# A nanobody against an ArsR/SmtB family regulator, one step at a time

The surface this nanobody covers is a highly charged patch made of parts of several helices, neighbouring strands and the loops between them. It belongs to a metalloregulator ArsR/SmtB family transcription factor from the Terrabacteria group.

Target sequence: MLPLYLKVMKALGDTSRVRILKMLEHKGELCVCDMINVLALSQPTVSNHLALLKEADLLKDRKEGRWVYYSLNRSANVYGKTLLGQLQEWMNDEPVFIEDRRRLDQMDDSGCALDEEKR

Starting nanobody (VHH): QVQLQESGGGLVQAGGSLRLSCAASGSLDGMEATGWYRQAPGKEREFVAGITYGGRTNYADSVKGRFTISRDNDTVYLQMNSLKPEDTAVYYCAASEYRYYGRLVLPDYWGQGTQVTVSS

In silico complex, binder last:
């Protein structure tokens, strides 16, 4: 239990990772390029954040064609499940999270999907 | 595994109301969204209403303002007011581990359906 607890707490100790979790709560699922666009971070940086969150059992993914979609893992371990539930209620009026939701709502649903037409 | 059972369907005159219930045997804790679909004879199954794990709702345009979805623990409700003959269909409860905003994505859990018939 203690190593798993520490892994979850360390995963939550970063502004960008909390933003990712709040964005997923808002939209349900996202691909990497949606997150890159909103966070304004490089693809390797976002991929590293996702890996840390997934290692902490906070995310799940599904594949559809060549695309990977990430979403919150509601069946996470006891620490993850509890904290994801609390984050859903916390800080929703913070400017950074309001702006993230606004940017997500303005994005074309075909952000990552534009590559399907080009390929 | 989640098993879903609908109830509350029946025959009602146009303008009337019905309340559908969907009881889950098992936990909805792993579900990102739960909702209602309907299928009229000879037509494809269509989305009616959804509610997310966090309580956000979404509605098909044809039912906005008339139908209200709600959730209480592992039971999902659809309050249907101002019913019209075109609302006649089999109504299905569904659940999914995935969502996009308030819509279910790839719902894997379905109820058996309950008939709603609206006479003119």
């Amino acid at each position: 239990m203690l190593p798993l607890y520490l892994k979850v707490m360390k995963a939550l100790g970063d502004t960008s990772r909390v933003r990712i979790l709040k964005m997923l709560e808002h939209k349900g699922e996202l691909c990497v390029c949606d997150m890159i666009n909103v966070l304004a971070l490089s693809q390797p940086t976002v991929s590293n954040h996702l890996a840390l969150l997934k290692e902490a059992d906070l995310l799940k993914d599904r594949k559809e064609g060549r695309w990977v979609y990430y979403s919150l893992n509601r069946s996470a371990n006891v620490y993850g499940k509890t904290l994801l539930g609390q984050l859903q209620e916390w800080m929703n009026d913070e400017p950074v999270f309001i702006e993230d939701r606004r940017r997500l709502d303005q994005m074309d649903d075909s952000g990552c999907a534009l590559d399907e037409e080009k390929r | 595994q989640v098993q879903l059972q609908e109830s509350g369907g029946g025959l009602v005159q146009a303008g009337g109301s019905l309340r559908l219930s969907c009881a889950a045997s098992g936990s909805l804790d792993g579900m990102e969204a739960t909702g209602w679909y309907r299928q009229a004879p000879g037509k494809e199954r269509e989305f009616v209403a959804g509610i997310t794990y966090g309580g956000r709702t979404n509605y098909a345009d044809s039912v906005k303002g008339r139908f209200t979805i709600s959730r209480d623990n592992d039971t999902v409700y659809l309050q249907m007011n101002s019913l019209k003959p075109e609302d006649t269909a089999v109504y299905y409860c569904a659940a999914s581990e995935y969502r996009y905003y308030g819509r279910l994505v790839l719902p894997d859990y379905w109820g058996q359906g309950t008939q709603v018939t609206v006479s003119s």

All structures and binding outcomes here come from computed models of the complex, and none is measured. Residues are numbered sequentially along each chain, without an antibody numbering scheme. Every change is made in the binder, on the best design so far, which I call the template.

## Step 1: Y53H

With Y53H in CDR2, predicted affinity falls sharply. The tyrosine lies against the target's R74, whereas the histidine variant cannot be placed reliably on the target. A smaller, more polar ring probably offers the arginine less surface to rest on.

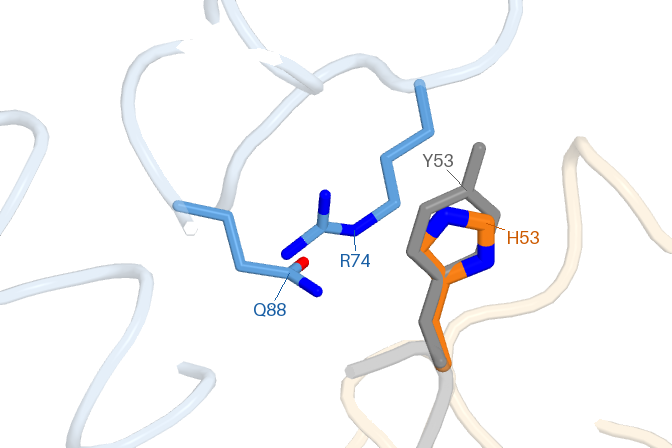
Y53H beside target R74 and Q88, with the old side chain in gray, the new one in orange and target residues in blue. Each close-up shows one of several predicted models, with close polar atoms joined by dashes; some don't hold up in repeat predictions, and the text doesn't count them.

## Step 2: D29N and L106F

Combining D29N in CDR1 with L106F in CDR3 gives a far poorer predicted binder. In the template, D29 forms a salt bridge with target K81 and L106 leans on target R62. The variant, with one charge removed and a bulky ring added, has no dependable binding position. This step cannot separate the two effects.

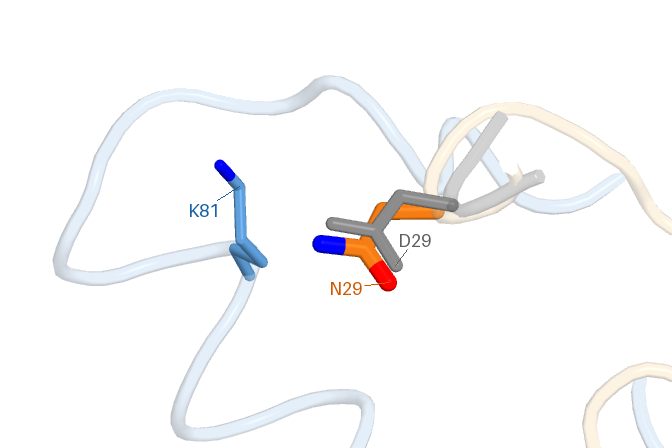
D29N near target K81.

## Step 3: R99Y

R99Y in CDR3 underperforms badly in silico. The arginine pairs with target E25, hydrogen bonds to its backbone and rests against target G28, despite the like charge of target R74 nearby. Tyrosine leaves the docking uncertain, plausibly because a neutral, rigid ring cannot reproduce those polar contacts.

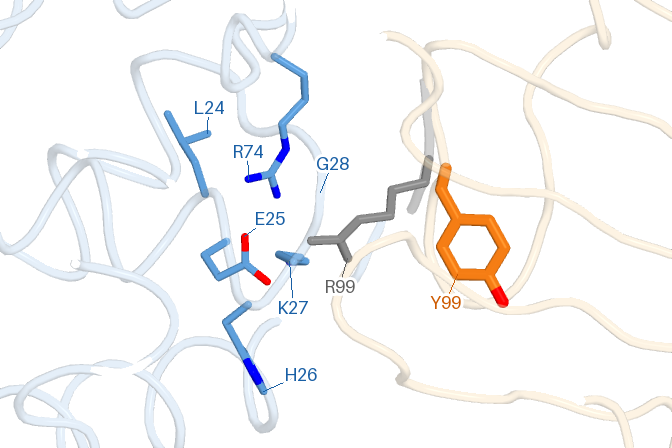
R99Y laid onto the earlier design's pose, with target E25, G28 and R74.

## Step 4: D29K

The modelled interaction gets much weaker with D29K, and no trustworthy complex emerges. This CDR1 change puts a positive charge where an acid faces target K81, so attraction presumably turns into repulsion.

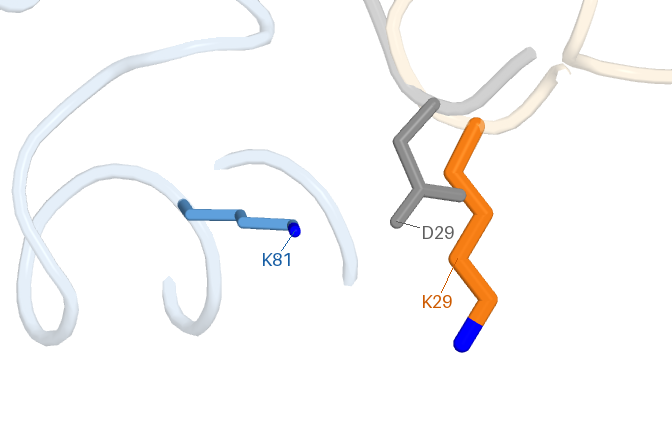
D29K laid onto the earlier design's pose, near target K81.

## Step 5: Y98Q

Changing CDR3 by Y98Q lowers predicted affinity steeply. The tyrosine ring sits against K60 and R62 on a target strand, and with glutamine the binder's placement becomes doubtful. An aromatic face suits the long stems and positive tips of these residues, which a slim amide probably covers poorly.

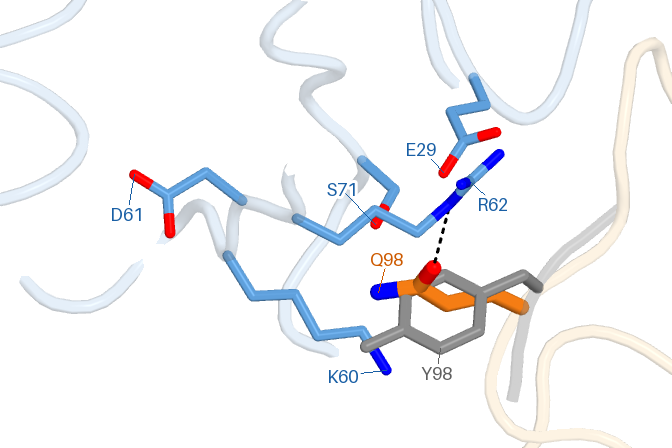
Y98Q with target K60, R62 and their neighbours.

## Step 6: Y100S

Y100S, also in CDR3, makes a much poorer predicted binder. Y100 touches target K27 and D109 and hydrogen bonds to the latter. Serine keeps a hydroxyl but is likely too short to reach either, and the model finds no convincing arrangement.

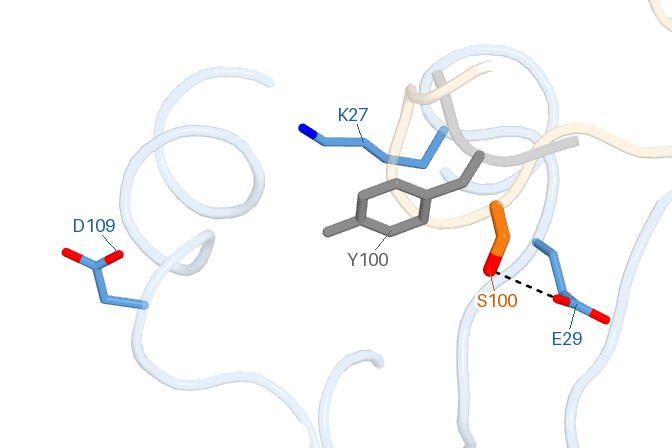
Y100S with target K27, E29 and D109.

## Step 7: R99S

Predicted affinity drops a long way with R99S. Like tyrosine at this position, serine yields no reliable complex. Since a large and a small replacement both fare poorly, the likely cause is losing the arginine's reach and polar grip on target E25.

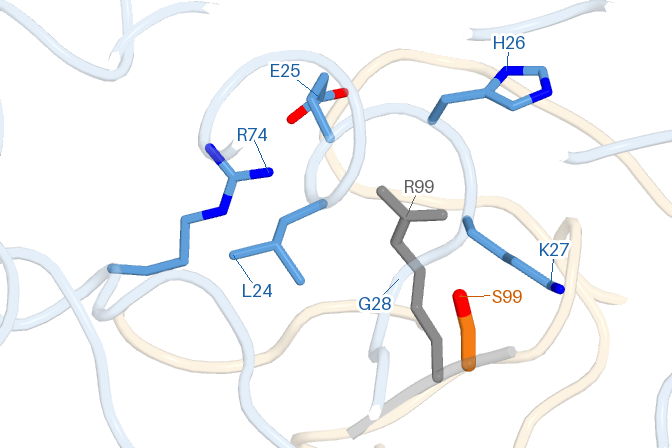
R99S laid onto the earlier design's pose, with target E25, G28 and R74.

## Step 8: R56L

R56L in CDR2 underperforms the template in silico. The arginine lies along target H26 and donates a hydrogen bond to its backbone. Leucine's side chain cannot make that bond, which may be why the variant's position is unresolved.

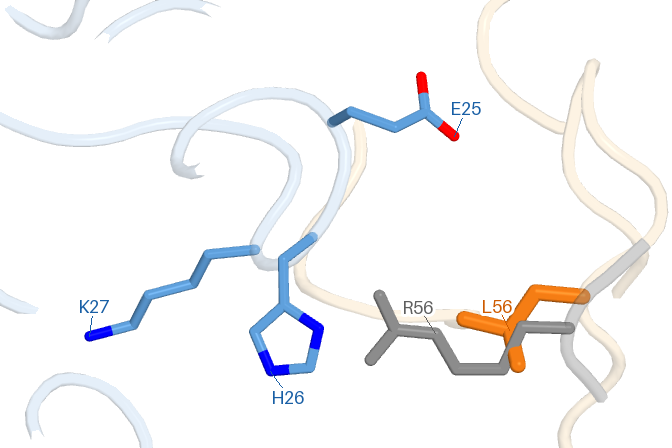
R56L beside target E25, H26 and K27.

## Step 9: D108A

With D108A in the binder's CDR3, predicted affinity rises. Neither the aspartate nor the alanine keeps steady contact with the target, so the contacts do not explain it. An effect on loop shape or overall charge is possible. D108A joins the template.

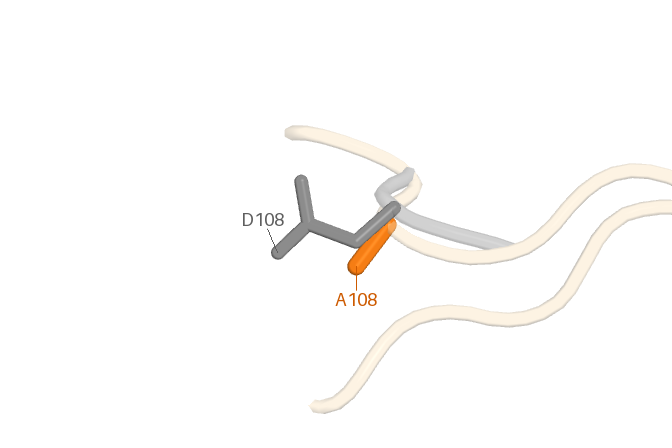
Binder D108A, with no target residue close enough to draw.

## Step 10: G30E

G30E in CDR1 leaves predicted affinity about level. The glycine only grazes target K60, R74 and S75, while the glutamate settles against S75 and hydrogen bonds to it. Binder R56 also gains a bond to the backbone of target E25, but binder D29 loses its salt bridge with target K81. The gains and loss may cancel, and the template keeps glycine.

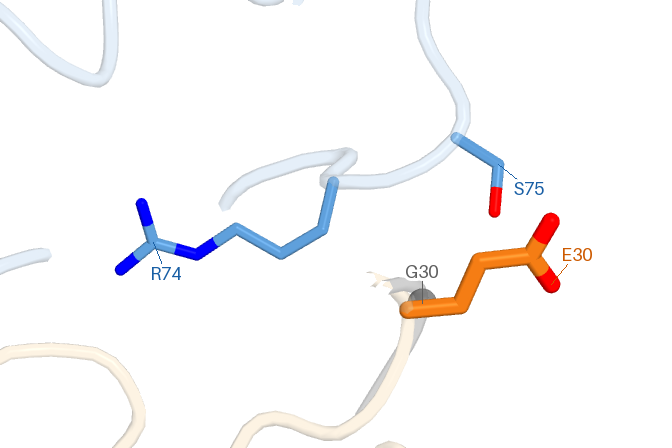
G30E next to target R74 and S75.

## Step 11: Y100R

Y100R produces a better predicted binder. Where the tyrosine touches target K27 and D109, the arginine lies against target E29 and Y69 and forms salt bridges with target E29 and E64. Binder R99 also gains a backbone-to-backbone hydrogen bond with E29.

Reaching these acids apparently outweighs the repulsion from nearby target R62. Taken with the serine result, this suggests the position needs a long side chain, though it need not be aromatic. Y100R is carried forward.

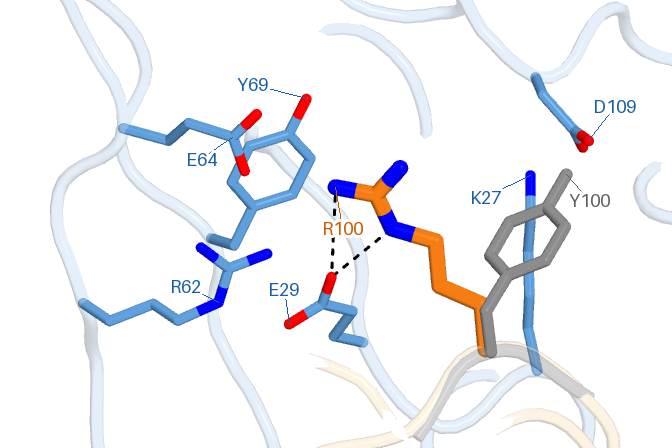
Y100R among target K27, E29, R62, E64, Y69 and D109.

## Step 12: Y53D

The modelled interaction weakens with Y53D. An acid near target R74 looks attractive on paper, but the short aspartate makes no lasting contact and the tyrosine's packing is gone. As with histidine, the likely problem is losing a broad ring.

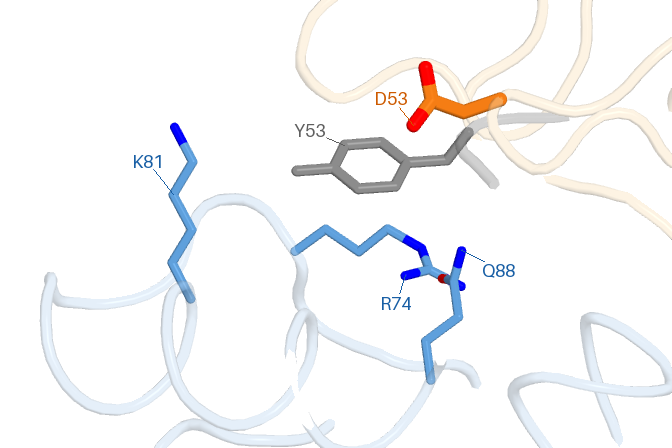
Y53D with target R74, K81 and Q88.

## Step 13: R99G

R99G is a poorer predicted binder than the template. Here the arginine bonds to the backbones of target E25 and E29 and rests on G28, whereas glycine merely brushes target K27 to E29. Binder R100 picks up contact with K27, but binder E32 stops packing against target R74, and binder Y101 against target H26. The arginine may therefore help hold its neighbours in place too.

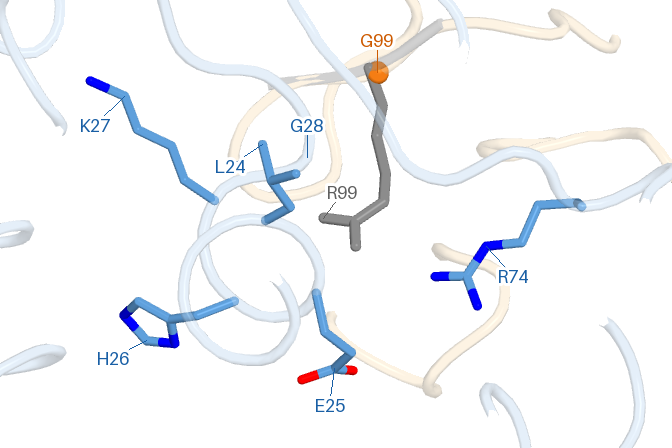
R99G with target L24 to G28 and R74.

## Step 14: V105H

After V105H in CDR3, predicted affinity falls heavily. The valine is only in glancing contact with target E29 and R62. Histidine adds a hydrogen bond to R62, but the backbone bond between binder R99 and target E29 disappears. The ring may displace the loop, costing more than its new bond earns.

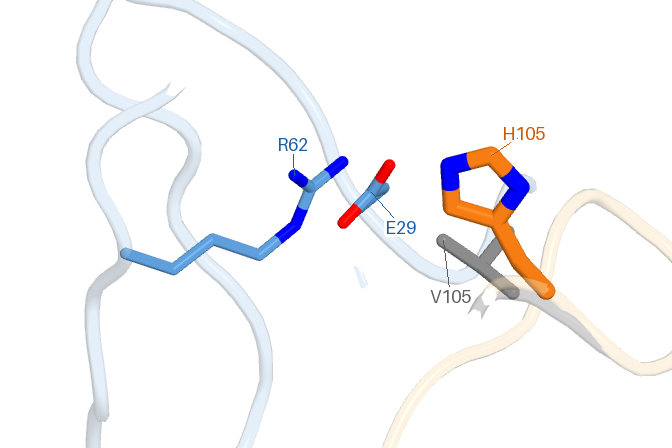
V105H near target E29 and R62.

## Step 15: L106E

L106E performs about the same as the template in silico. Leucine's packing against target R62 is exchanged for a salt bridge, but the glutamate also comes close to target E64. Repulsion there could offset the attraction. Leucine stays.

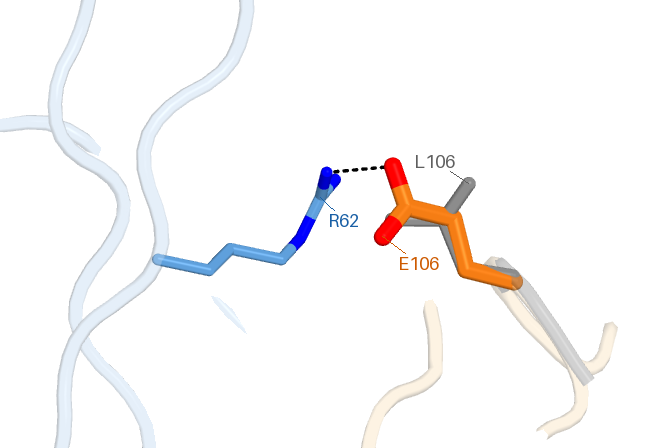
L106E beside target R62.

## Step 16: D29Q

D29Q brings predicted affinity down. The aspartate's salt bridge to target K81 gives way to a faint touch from neutral glutamine. Together with the lysine result, this points to a preference for negative charge here.

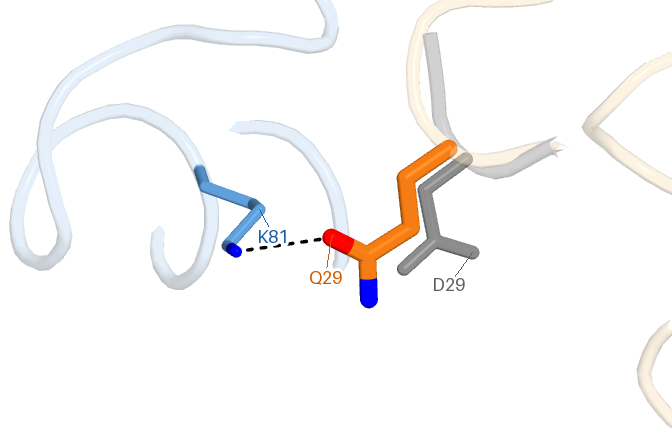
D29Q near target K81.

## Step 17: E32D and V105I

The modelled interaction gets stronger with E32D in CDR1 and V105I in CDR3. The shorter acid keeps both the packing and the salt bridge with target R74, and isoleucine skims target E29 and R62 just as valine does. The contacts offer no explanation, and neither change can be credited alone. Both enter the template.

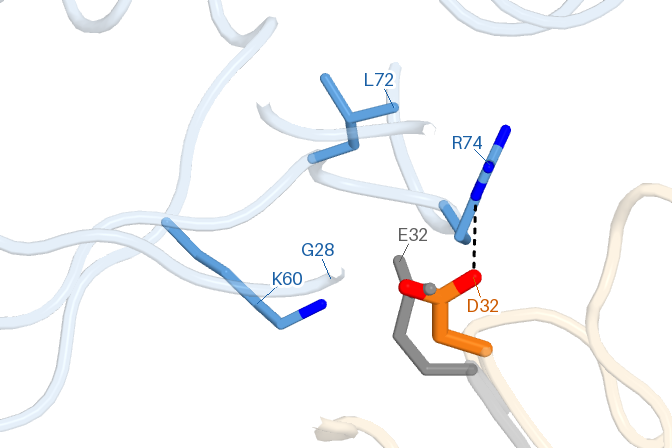
E32D with target G28, K60, L72 and R74.

## Step 18: E97L

E97L in CDR3 underperforms in silico. The position's backbone hydrogen bond to target K60 survives, since it does not use the side chain, but binder L106 loses its packing against target R62. The glutamate may support the loop's shape or suit these basic surroundings better than leucine.

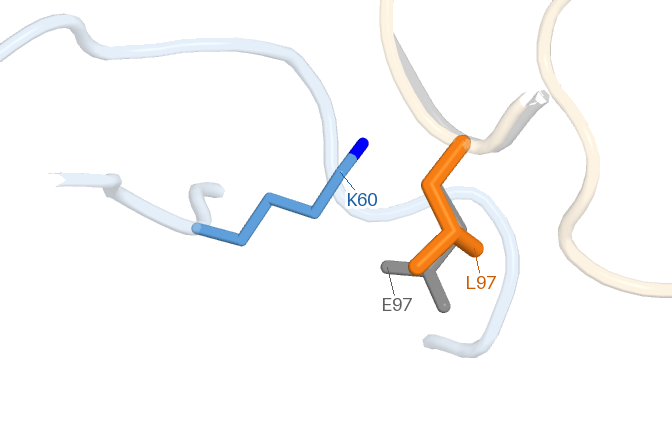
E97L next to target K60.

## Step 19: Y101R

With Y101R in CDR3, the modelled interaction becomes far weaker. The tyrosine packs against target H26 and K27, shares a backbone hydrogen bond with K27, and bonds to target D105 and the backbone of target L104. Arginine only grazes target K27 and D108. Binder R99 gains a bond to the H26 backbone, while binder D32 loses its packing on target R74. This site seems to need a ring carrying a hydroxyl that can reach the helix opposite.

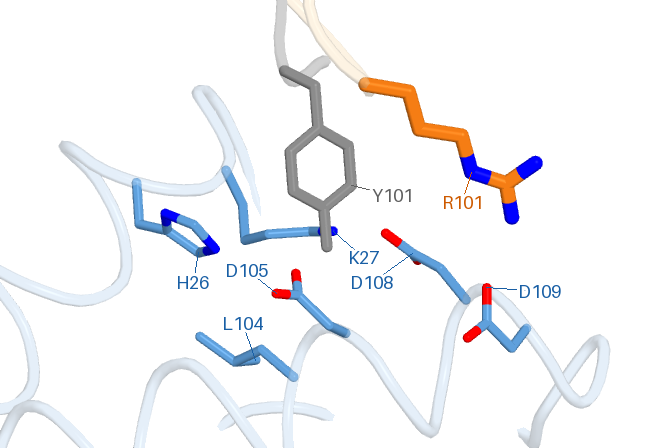
Y101R with target H26, K27, L104, D105, D108 and D109.

## The resulting design

The best design is the one from step 17, carrying E32D, Y100R, V105I and D108A. It is a far better predicted binder than the starting nanobody, and its interface is modelled with confidence.

Final sequence: QVQLQESGGGLVQAGGSLRLSCAASGSLDGMDATGWYRQAPGKEREFVAGITYGGRTNYADSVKGRFTISRDNDTVYLQMNSLKPEDTAVYYCAASEYRRYGRLILPAYWGQGTQVTVSS

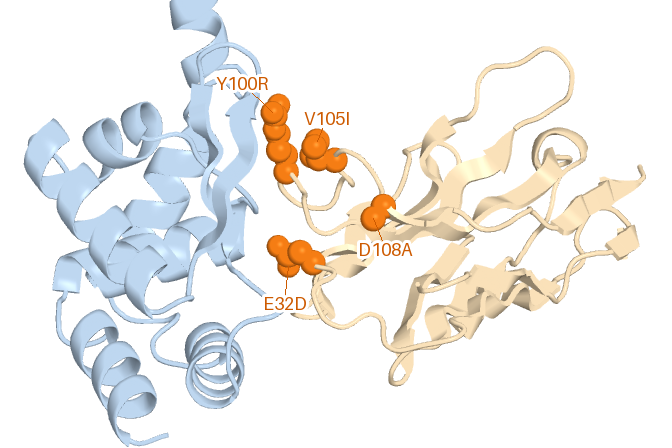
The whole final complex, with the target in pale blue, the binder in pale orange and side chains that differ from the start as orange spheres.

## What this target wants from a binder

The predictions favor an interface carried mainly by CDR3. Binder Y98 supplies a ring against target K60 and R62, R99 holds the backbone around target E25 to E29, and R100 reaches the target acids E29 and E64. Binder Y101 links target H26 and K27 with L104 and D105.

Around that core, they favor an acid at binder 29 for target K81, an acid at 32 and tyrosine at 53 for target R74, and arginine at 56 for target H26. They also prefer glutamate to leucine at binder 97, alanine to aspartate at 108, and a branched aliphatic residue to histidine at 105. Position 106 accepts leucine or glutamate.

Avoid replacing the tyrosines at binder 53, 98 and 101 or the arginines at 56 and 99, shrinking position 100, or removing the negative charge at 29. Be wary, too, of counting on an extra polar contact: on this crowded, charged surface, the models often pair it with a lost bond or a like charge nearby.